The surface this nanobody covers lies mostly toward the C-terminal end of its target, the quinol monooxygenase YgiN from Kineococcus. It runs from a helical face, where acidic side chains are mixed with nonpolar ones, across a proline-containing loop and onto a strand. Every binding outcome here is a prediction drawn from a computer model of the interface, and neither the outcomes nor the structures have been measured.

Target sequence: MSTPTAPGGPDGTNTYVLVVVLRARPGRAGQVLTRLHELAEVSLAEPGCLQYRVHRDVDDPATFALYEEWQDEAAWQRHDTGAQVVELLEALTPDLADPIAVRRLLPS

Starting nanobody sequence: EVQLVESGGGLVQAGGSLRLSCVASGIILNDGFKAWYRQPPGNERDWVATITYDRTKYADSVKGRFTVSRDNAKNTLYLQMNSLEPEDTATYYCWDKDNQIWGQGTLVTVSS

Backbone model:
Amino acid sequence: MSTPTAPGGPDGTNTYVLVVVLRARPGRAGQVLTRLHELAEVSLAEPGCLQYRVHRDVDDPATFALYEEWQDEAAWQRHDTGAQVVELLEALTPDLADPIAVRRLLPS
Amino acid sequence: EVQLVESGGGLVQAGGSLRLSCVASGIILNDGFKAWYRQPPGNERDWVATITYDRTKYADSVKGRFTVSRDNAKNTLYLQMNSLEPEDTATYYCWDKDNQIWGQGTLVTVSS
């Protein structure tokens, strides 16, 4: 069994890296986490998804972070605009205290 | 400079209507995920409505009374608010996912 790591972006190619932070409303952390695992499952099955990992904040059980790596921006844009991902974000929104925060990253 | 600017707020009697506008400058609004939020005085910000492409979704408290729409030619997001109630009193903000930016807000006050 192998876990292939596709070549990255400008450190080797044009990978697209981002972090997404989500904050659940009081009493909604379980529902949010369930949705995030669904999203991770879908995302990891997509061509061009290199990493997609769900993290919980160590101090705030209602805060989560997603670390995402995509082969390129086009792969991420196909993901981000796909019907399944749009529907998951729409389903999440009522359970979030804030809109999702997204930060694009460059390798350092 | 990239901005979202809300307008159309004001004082209105219960049962009345207002139409809020959110005009973008320095960016072009696309068909991606956009939202309205509101912050009642002294309370946390709360989700009101989303629009993504042709899909819309509303908080239960505003369903049937509020309508979100977008005019890409005018670079503007709208919130039509009908049958306003005192509980709708809040500062209303628009938000754009792709640019990760908020407007500065427009105050709506609904009096009895």

Residues are numbered sequentially along each chain, not by an antibody scheme. At the start, the binder's F33 in CDR1 and T52, R55 and K57 in CDR2 face the target's helical patch from V86 to T93, with framework W47 on the target's T93 and P94. Binder residues Y37, W95 and W102 gather around the target's P99, while K97 and Q100 in CDR3 reach the target's D80 and its strand, respectively. Each mutant is made from, and compared with, the best design so far, called the incumbent. All changes are in the binder.

The first mutant combines F33N, T52N and R55G. F33 rests on the target's L89 and T93, T52 touches its V86, and R55 forms a salt bridge with its E90. The mutant scores far below the incumbent and yields no reliable pose. Losing an aromatic contact and a charge pair together could explain this, though their costs cannot be separated.

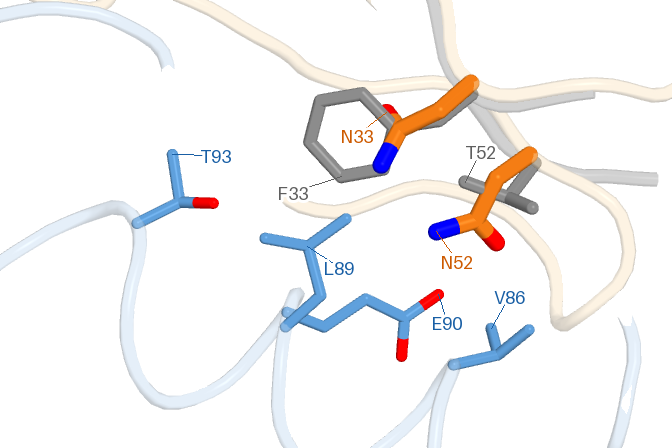
F33N and T52N laid onto the earlier design's pose near target V86, L89, E90 and T93, with old side chains gray, new ones orange and target residues blue. Each close-up shows one of several predicted models, with close polar atoms joined by dashes; the discussion ignores those that don't recur across predictions.

Next come F33Y, Y53K and Q100E. Besides the ring on the target's L89 and T93, these alter Y53, which grazes its T81 and V86, and Q100, which hydrogen-bonds to the backbone of its I100 and V102. The set is predicted to diminish binding sharply, and the model cannot place the binder with confidence. A hydroxyl and new charges may be hard to accommodate where the partners meet closely.

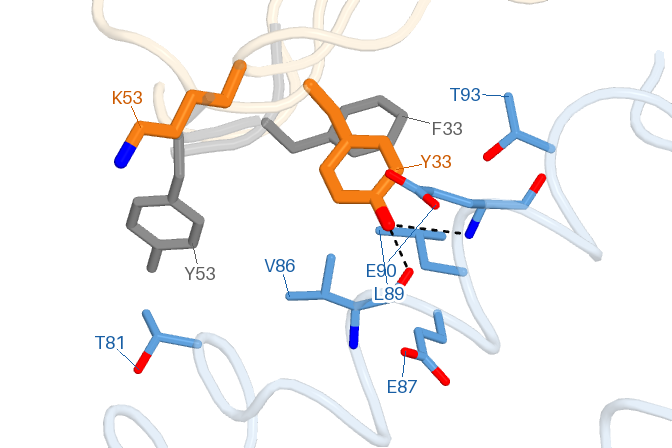
F33Y and Y53K beside target T81, V86, E87, L89, E90 and T93.

T52I, D98E and Q100L affect the threonine on the target's V86, a CDR3 aspartate close to the like-charged target D80, and the glutamine bonded to the target's backbone. Together they are expected to reduce affinity. I52 lies against target E90, E98 has no steady partner, and L100 touches target V102 but makes no hydrogen bonds. Those lost bonds are a plausible cost, which a new salt bridge from binder R45 to the target's own D98 apparently fails to offset.

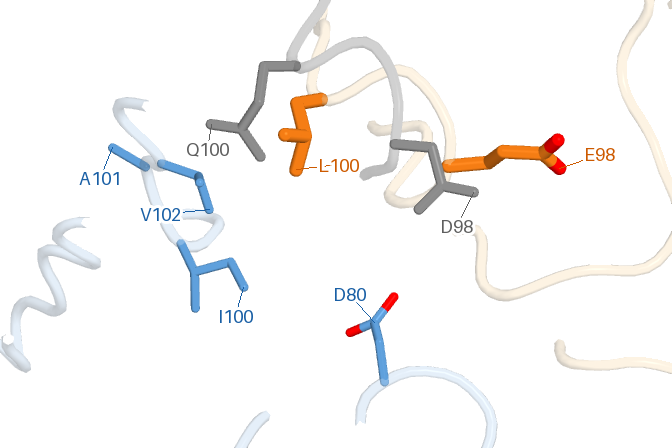
Q100L and D98E with target D80, I100, A101 and V102.

G32I adds a side chain at a CDR1 position that has no steady contact with the target. It scores about level with the incumbent and is not kept. The isoleucine reaches target T81, and binder T52 gains a hydrogen bond to target E90, while R55 stops packing against that glutamate. The gains and the loss may simply cancel.

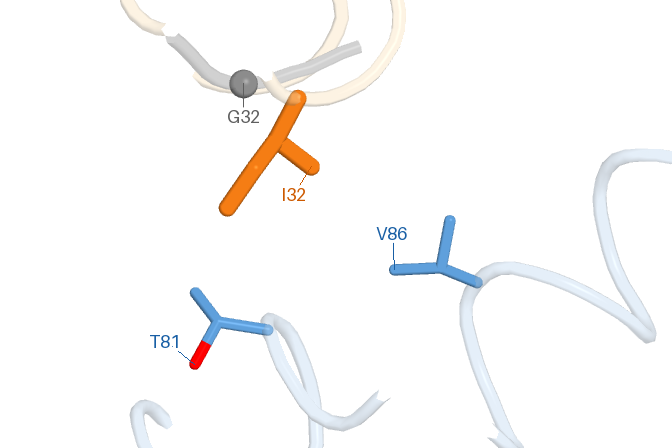
G32I near target T81 and V86.

Another mutant carries F33S, K97D and Q100M. K97 forms a salt bridge with the target's D80 and lies along its L89 and I100, while F33 and Q100 hold the helical face and the strand. A large reduction in affinity is expected, and no dependable pose emerges. An aspartate facing target D80 would turn attraction into repulsion, and the other changes remove a ring and a hydrogen-bonding amide, so there are several possible causes.

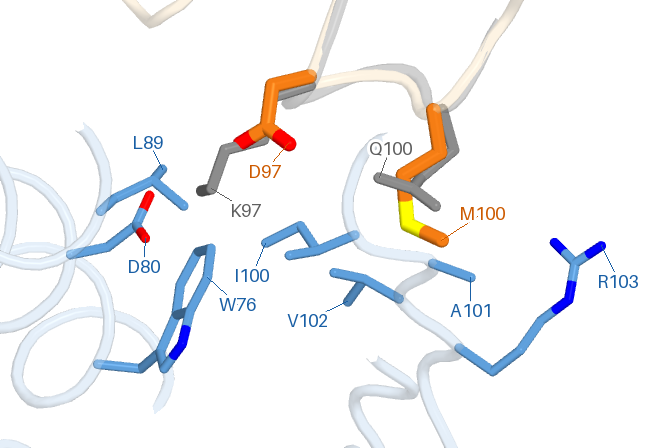
K97D and Q100M laid onto the earlier design's pose, among target W76, D80, L89 and I100 to R103.

K57A, W95I and D98R replace a lysine lying against the target's E90, a tryptophan covering its P99 and I100, and the aspartate near its D80. This mutant scores far below the incumbent, with its placement uncertain. Arginine might seem a good partner for target D80, but any benefit is hidden here. Tryptophan rings stack well on proline, which makes W95I a reasonable suspect.

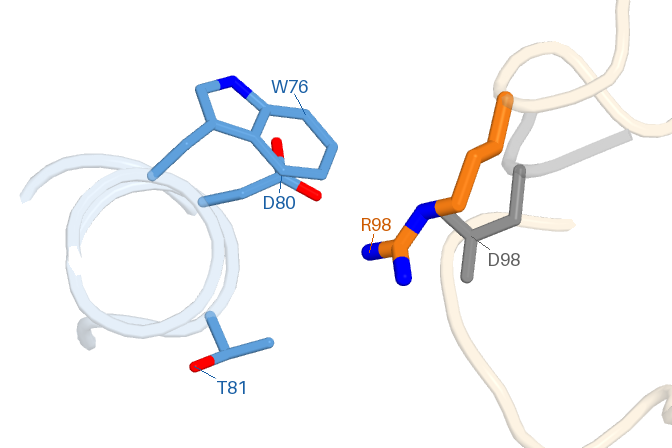
D98R laid onto the earlier design's pose near target W76, D80 and T81.

F33I, on its own, exchanges the ring on the target's L89 and T93 for a branched aliphatic group. It is predicted to diminish binding severely, and the model finds no convincing pose. Since isoleucine is also hydrophobic, the site probably needs the reach and flat shape of phenylalanine. Trouble at this position could also account for much of the loss in the earlier mutants that altered it.

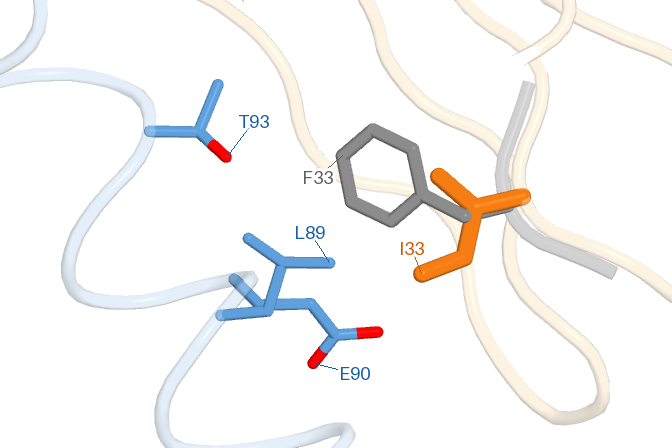
F33I facing target L89, E90 and T93.

F33L, Y53A and R55N change the same ring, the tyrosine grazing the target's T81 and V86, and the arginine paired with its E90. The result scores far below the incumbent and has no trustworthy pose. All three side chains get smaller, which likely leaves the helical face poorly covered and its glutamate without the arginine's charge.

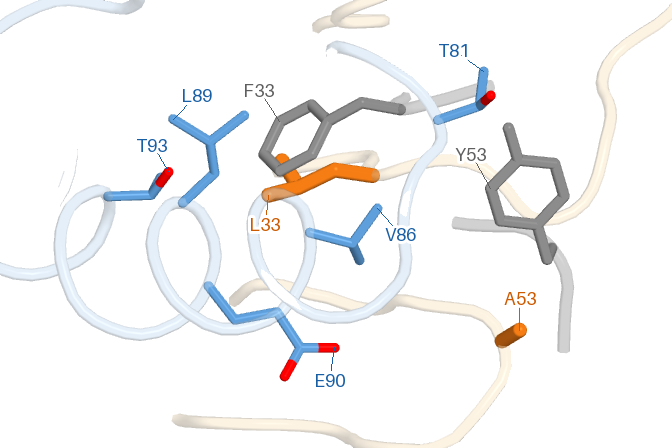
F33L and Y53A with target T81, V86, L89, E90 and T93.

I28T and K34V, at CDR1 positions with no steady target contact, are tested with K97Y, which replaces the lysine paired with target D80. The combination is expected to reduce affinity. Y97 hydrogen-bonds to target D80 and packs against it and V102, and new hydrogen bonds form from binder T52 to target E90 and from binder D98 to target R104. A neutral hydroxyl may be a poor substitute for the positive charge, although the CDR1 changes could contribute.

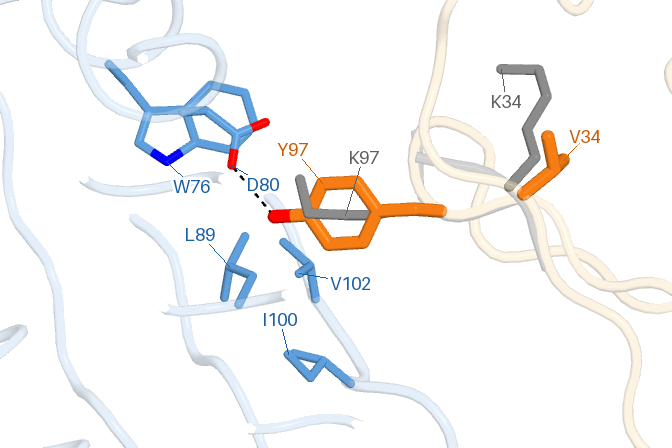
K97Y and K34V, shown with target W76, D80, L89, I100 and V102.

F33L and Y53A, both facing the helical patch, return with W95K, which replaces the tryptophan on the target's P99 and I100. Binding is predicted to diminish greatly, and the pose is again unresolved. Lysine would put a charge against a nonpolar surface, but the other two changes have already appeared in a large loss, so this says little about position 95 itself.

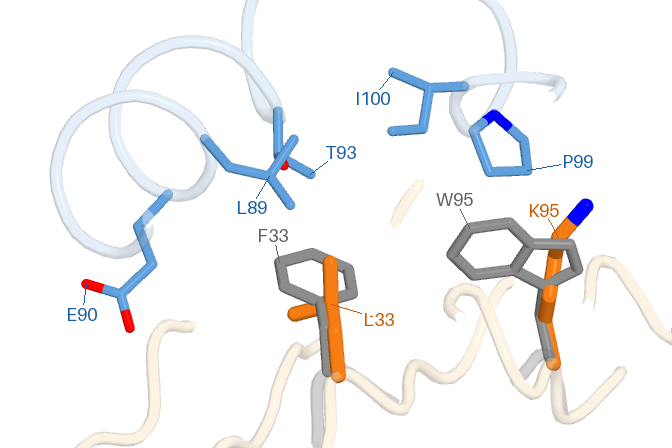
F33L and W95K laid onto the earlier design's pose beside target L89, E90, T93, P99 and I100.

G32I now joins T52S and K57S, which shorten the CDR2 side chains touching the target's V86 and E90. This mutant scores above the incumbent and replaces it, with all three changes carried forward. I32 packs on target T81 and V86, S52 makes only light contact, and S57 has no steady partner. Binder F33 shifts from target T93 toward V86, and R55 adds a salt bridge to target E87, while W95 loses its contact with target I100 and K97 with target L89. Since G32I alone made no difference, the smaller CDR2 residues may let the binder settle where the isoleucine is more useful.

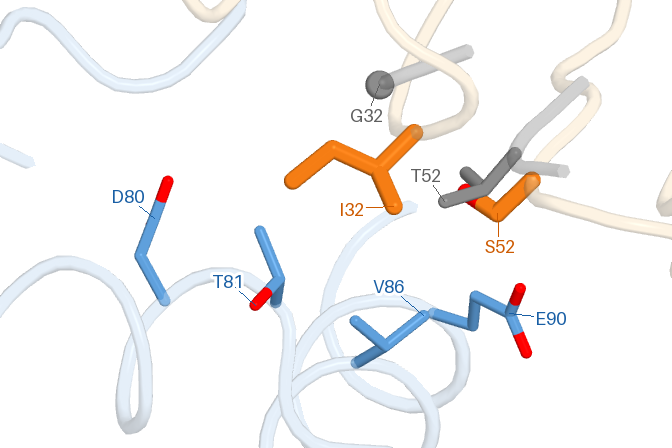
T52S and G32I near target D80, T81, V86 and E90.

S52G, Y53E and D98Q are made on this new background. S52 brushes the target's V86 and E90, Y53 now hydrogen-bonds to the backbone of its T81, and binder D98, still near target D80, also pairs with target R104. The mutant is expected to reduce affinity greatly, and no pose is well supported. A glutamate brought to an already acidic face is one likely cost, and glycine may also loosen CDR2.

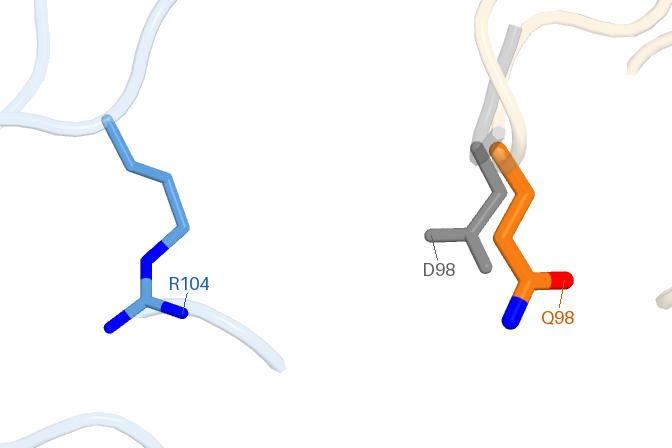
D98Q beside target R104.

I32W, F33Y and S52G all bear on the target's V86, with I32 also touching its T81 and F33 its L89 and E90. They score far below the incumbent, leaving the binder's position in doubt. Enlarging two adjacent side chains may overcrowd the patch, though S52G is also shared with the previous mutant.

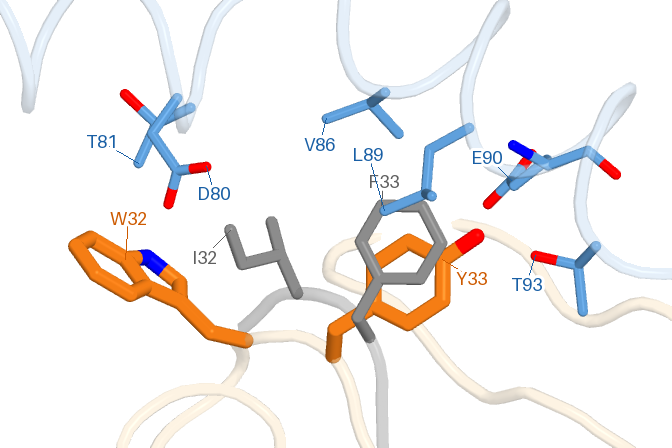
F33Y and I32W with target D80, T81, V86, L89, E90 and T93.

I32L and F33L alter the same nonpolar pair, while R55A replaces the arginine bridging the target's E87 and E90. The set is predicted to diminish binding steeply, and the model settles on no firm arrangement. The leucines keep the patch hydrophobic but change its shape, and alanine can make neither salt bridge, so both fit and charge pairing probably suffer.

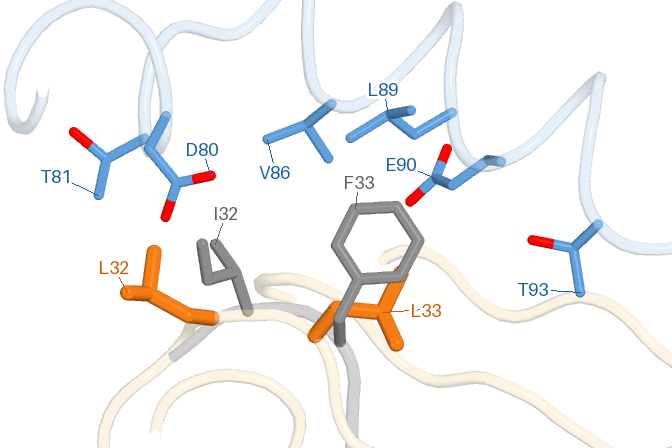
F33L and I32L laid onto the earlier design's pose near target D80, T81, V86, L89, E90 and T93.

F33L, Y53G and K97Y replace the ring on the target's V86, L89 and E90, the tyrosine bonded to its T81, and the lysine paired with its D80. This mutant scores below the incumbent. L33 still touches target L89 and E90 but not V86, and G53 makes no steady contact. Y97 hydrogen-bonds to target D80 and packs against it, L89 and I100. Leucine at 33 can therefore support a pose in some settings, but its shorter reach and the lost bond and charge pair likely outweigh the tyrosine's packing.

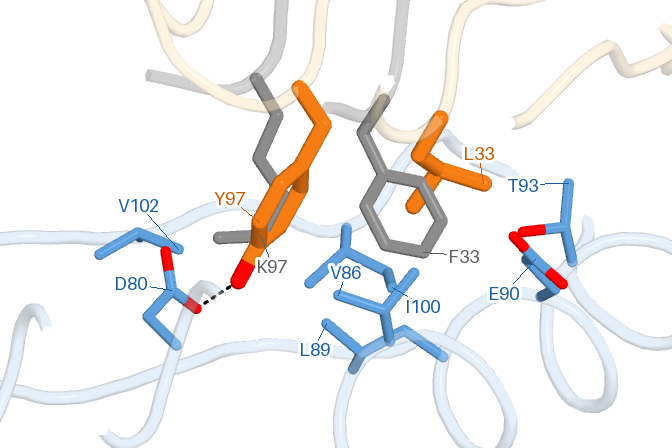
K97Y and F33L among target D80, V86, L89, E90, T93, I100 and V102.

I28T is then tried alone, at a position with no steady target contact. Predicted binding is essentially unchanged, and the incumbent stays. The threonine finds no partner either, which suggests that this change was not behind the loss when it accompanied K34V and K97Y.

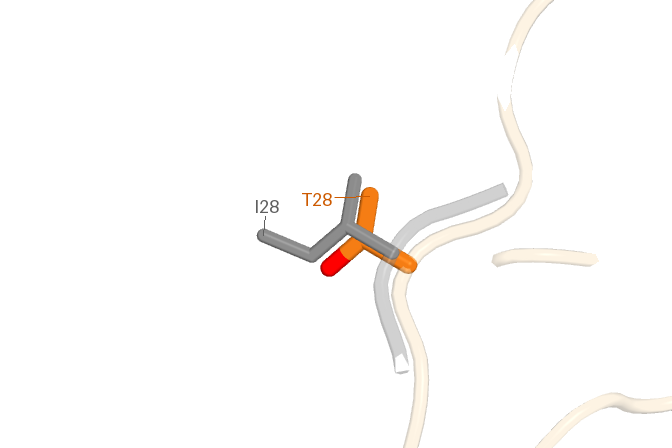
I28T, with no target residue close enough to be drawn.

D98N swaps an acid for an amide of similar size, where the binder's aspartate sits near target D80 and makes a salt bridge and a backbone hydrogen bond with target R104. The change is expected to enhance affinity, and it enters the incumbent. N98 only grazes target Q77, the R104 contacts disappear, and binder K97 loses its packing on target I100. Relief of repulsion from target D80 seems to be worth more than these contacts. The earlier D98Q and D98R also removed the acid, but their companion changes may have masked any benefit.

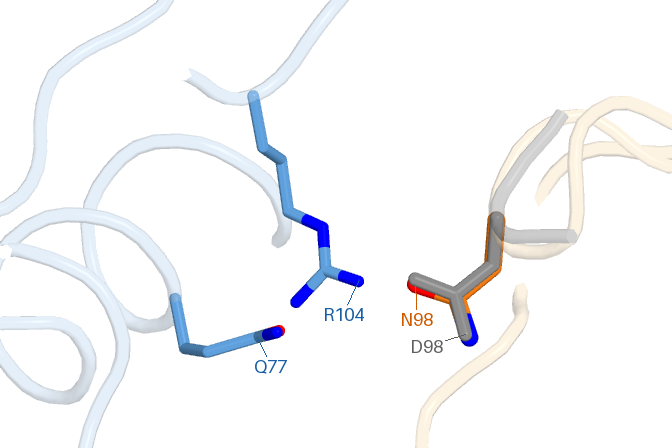
D98N with target Q77 and R104.

N30G, D31P and K34V all lie in CDR1, where N30 just brushes the target's T81 and the other two have no steady contact. Together they are predicted to boost binding, and all three are kept. P31 touches target T81 lightly, while G30 and V34 have no steady partners, so the contacts do not explain the gain. Glycine and proline may favor a loop shape that presents I32 and F33 well, but no change can be credited individually.

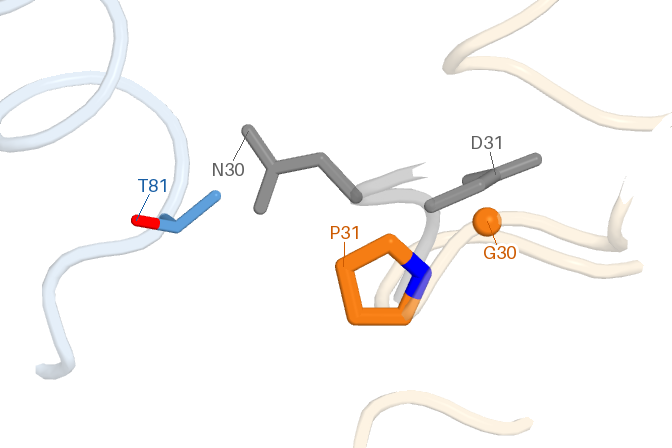
N30G and D31P near target T81, with the old binder laid onto the new pose.

I32G restores the original glycine in place of an isoleucine that now packs on the target's D80, T81 and V86. It scores far below the incumbent and is dropped. G32 makes no steady contact, and binder Y53 trades its hydrogen bond to target T81 for simple packing. Isoleucine made no difference in the starting design yet matters greatly here, probably because the surrounding changes have made it part of a closer fit.

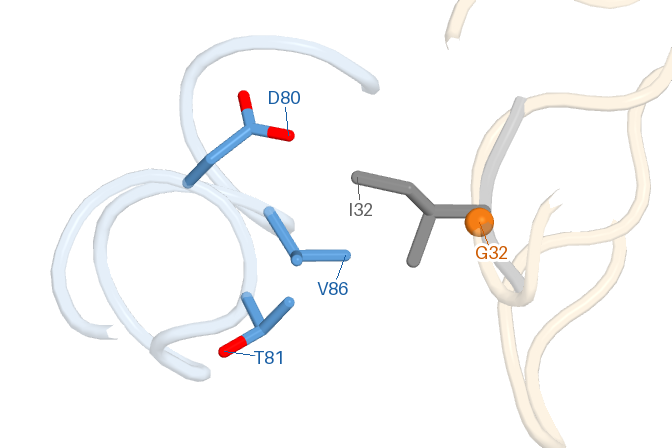
I32G beside target D80, T81 and V86.

The best design overall is thus the incumbent carrying N30G, D31P, G32I, K34V, T52S, K57S and D98N. It scores far above the starting nanobody, and its interface is modelled with confidence.

Final nanobody sequence: EVQLVESGGGLVQAGGSLRLSCVASGIILGPIFVAWYRQPPGNERDWVATISYDRTSYADSVKGRFTVSRDNAKNTLYLQMNSLEPEDTATYYCWDKNNQIWGQGTLVTVSS

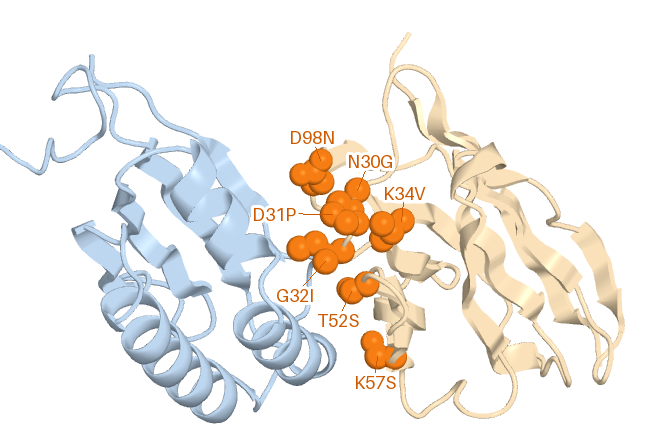
The whole final complex, with the target pale blue, the binder pale orange and side chains that differ from the start shown as orange spheres.

The predictions favor a binder that covers the target's helical face with closely fitted nonpolar side chains: phenylalanine at 33 against V86, L89 and E90, and isoleucine at 32 against D80, T81 and V86. Single changes support both choices. Around them, the preferred design has positive charges facing the target's acids, R55 to E87 and E90 and K97 to D80, with neutral asparagine at 98. Small serines at 52 and 57, and the CDR1 set of G30, P31 and V34, are supported only as parts of combinations.

The rest of the modelled interface rests on aromatic side chains and hydrogen bonds. Binder Y37, W95 and W102 surround target P99, W47 covers target T93 and P94, and E44 pairs with target R23. Y53 bonds to the backbone of target T81, and Q100 to that of target I100 and V102. None of these binder residues was tested alone, but every mutant that altered Y53, W95 or Q100 scores below its incumbent, as does every one that altered R55 or K97. The predictions argue against replacing F33, even with another hydrophobic residue, against emptying position 32 once the fit has formed around it, and against placing an acid near the target's D80.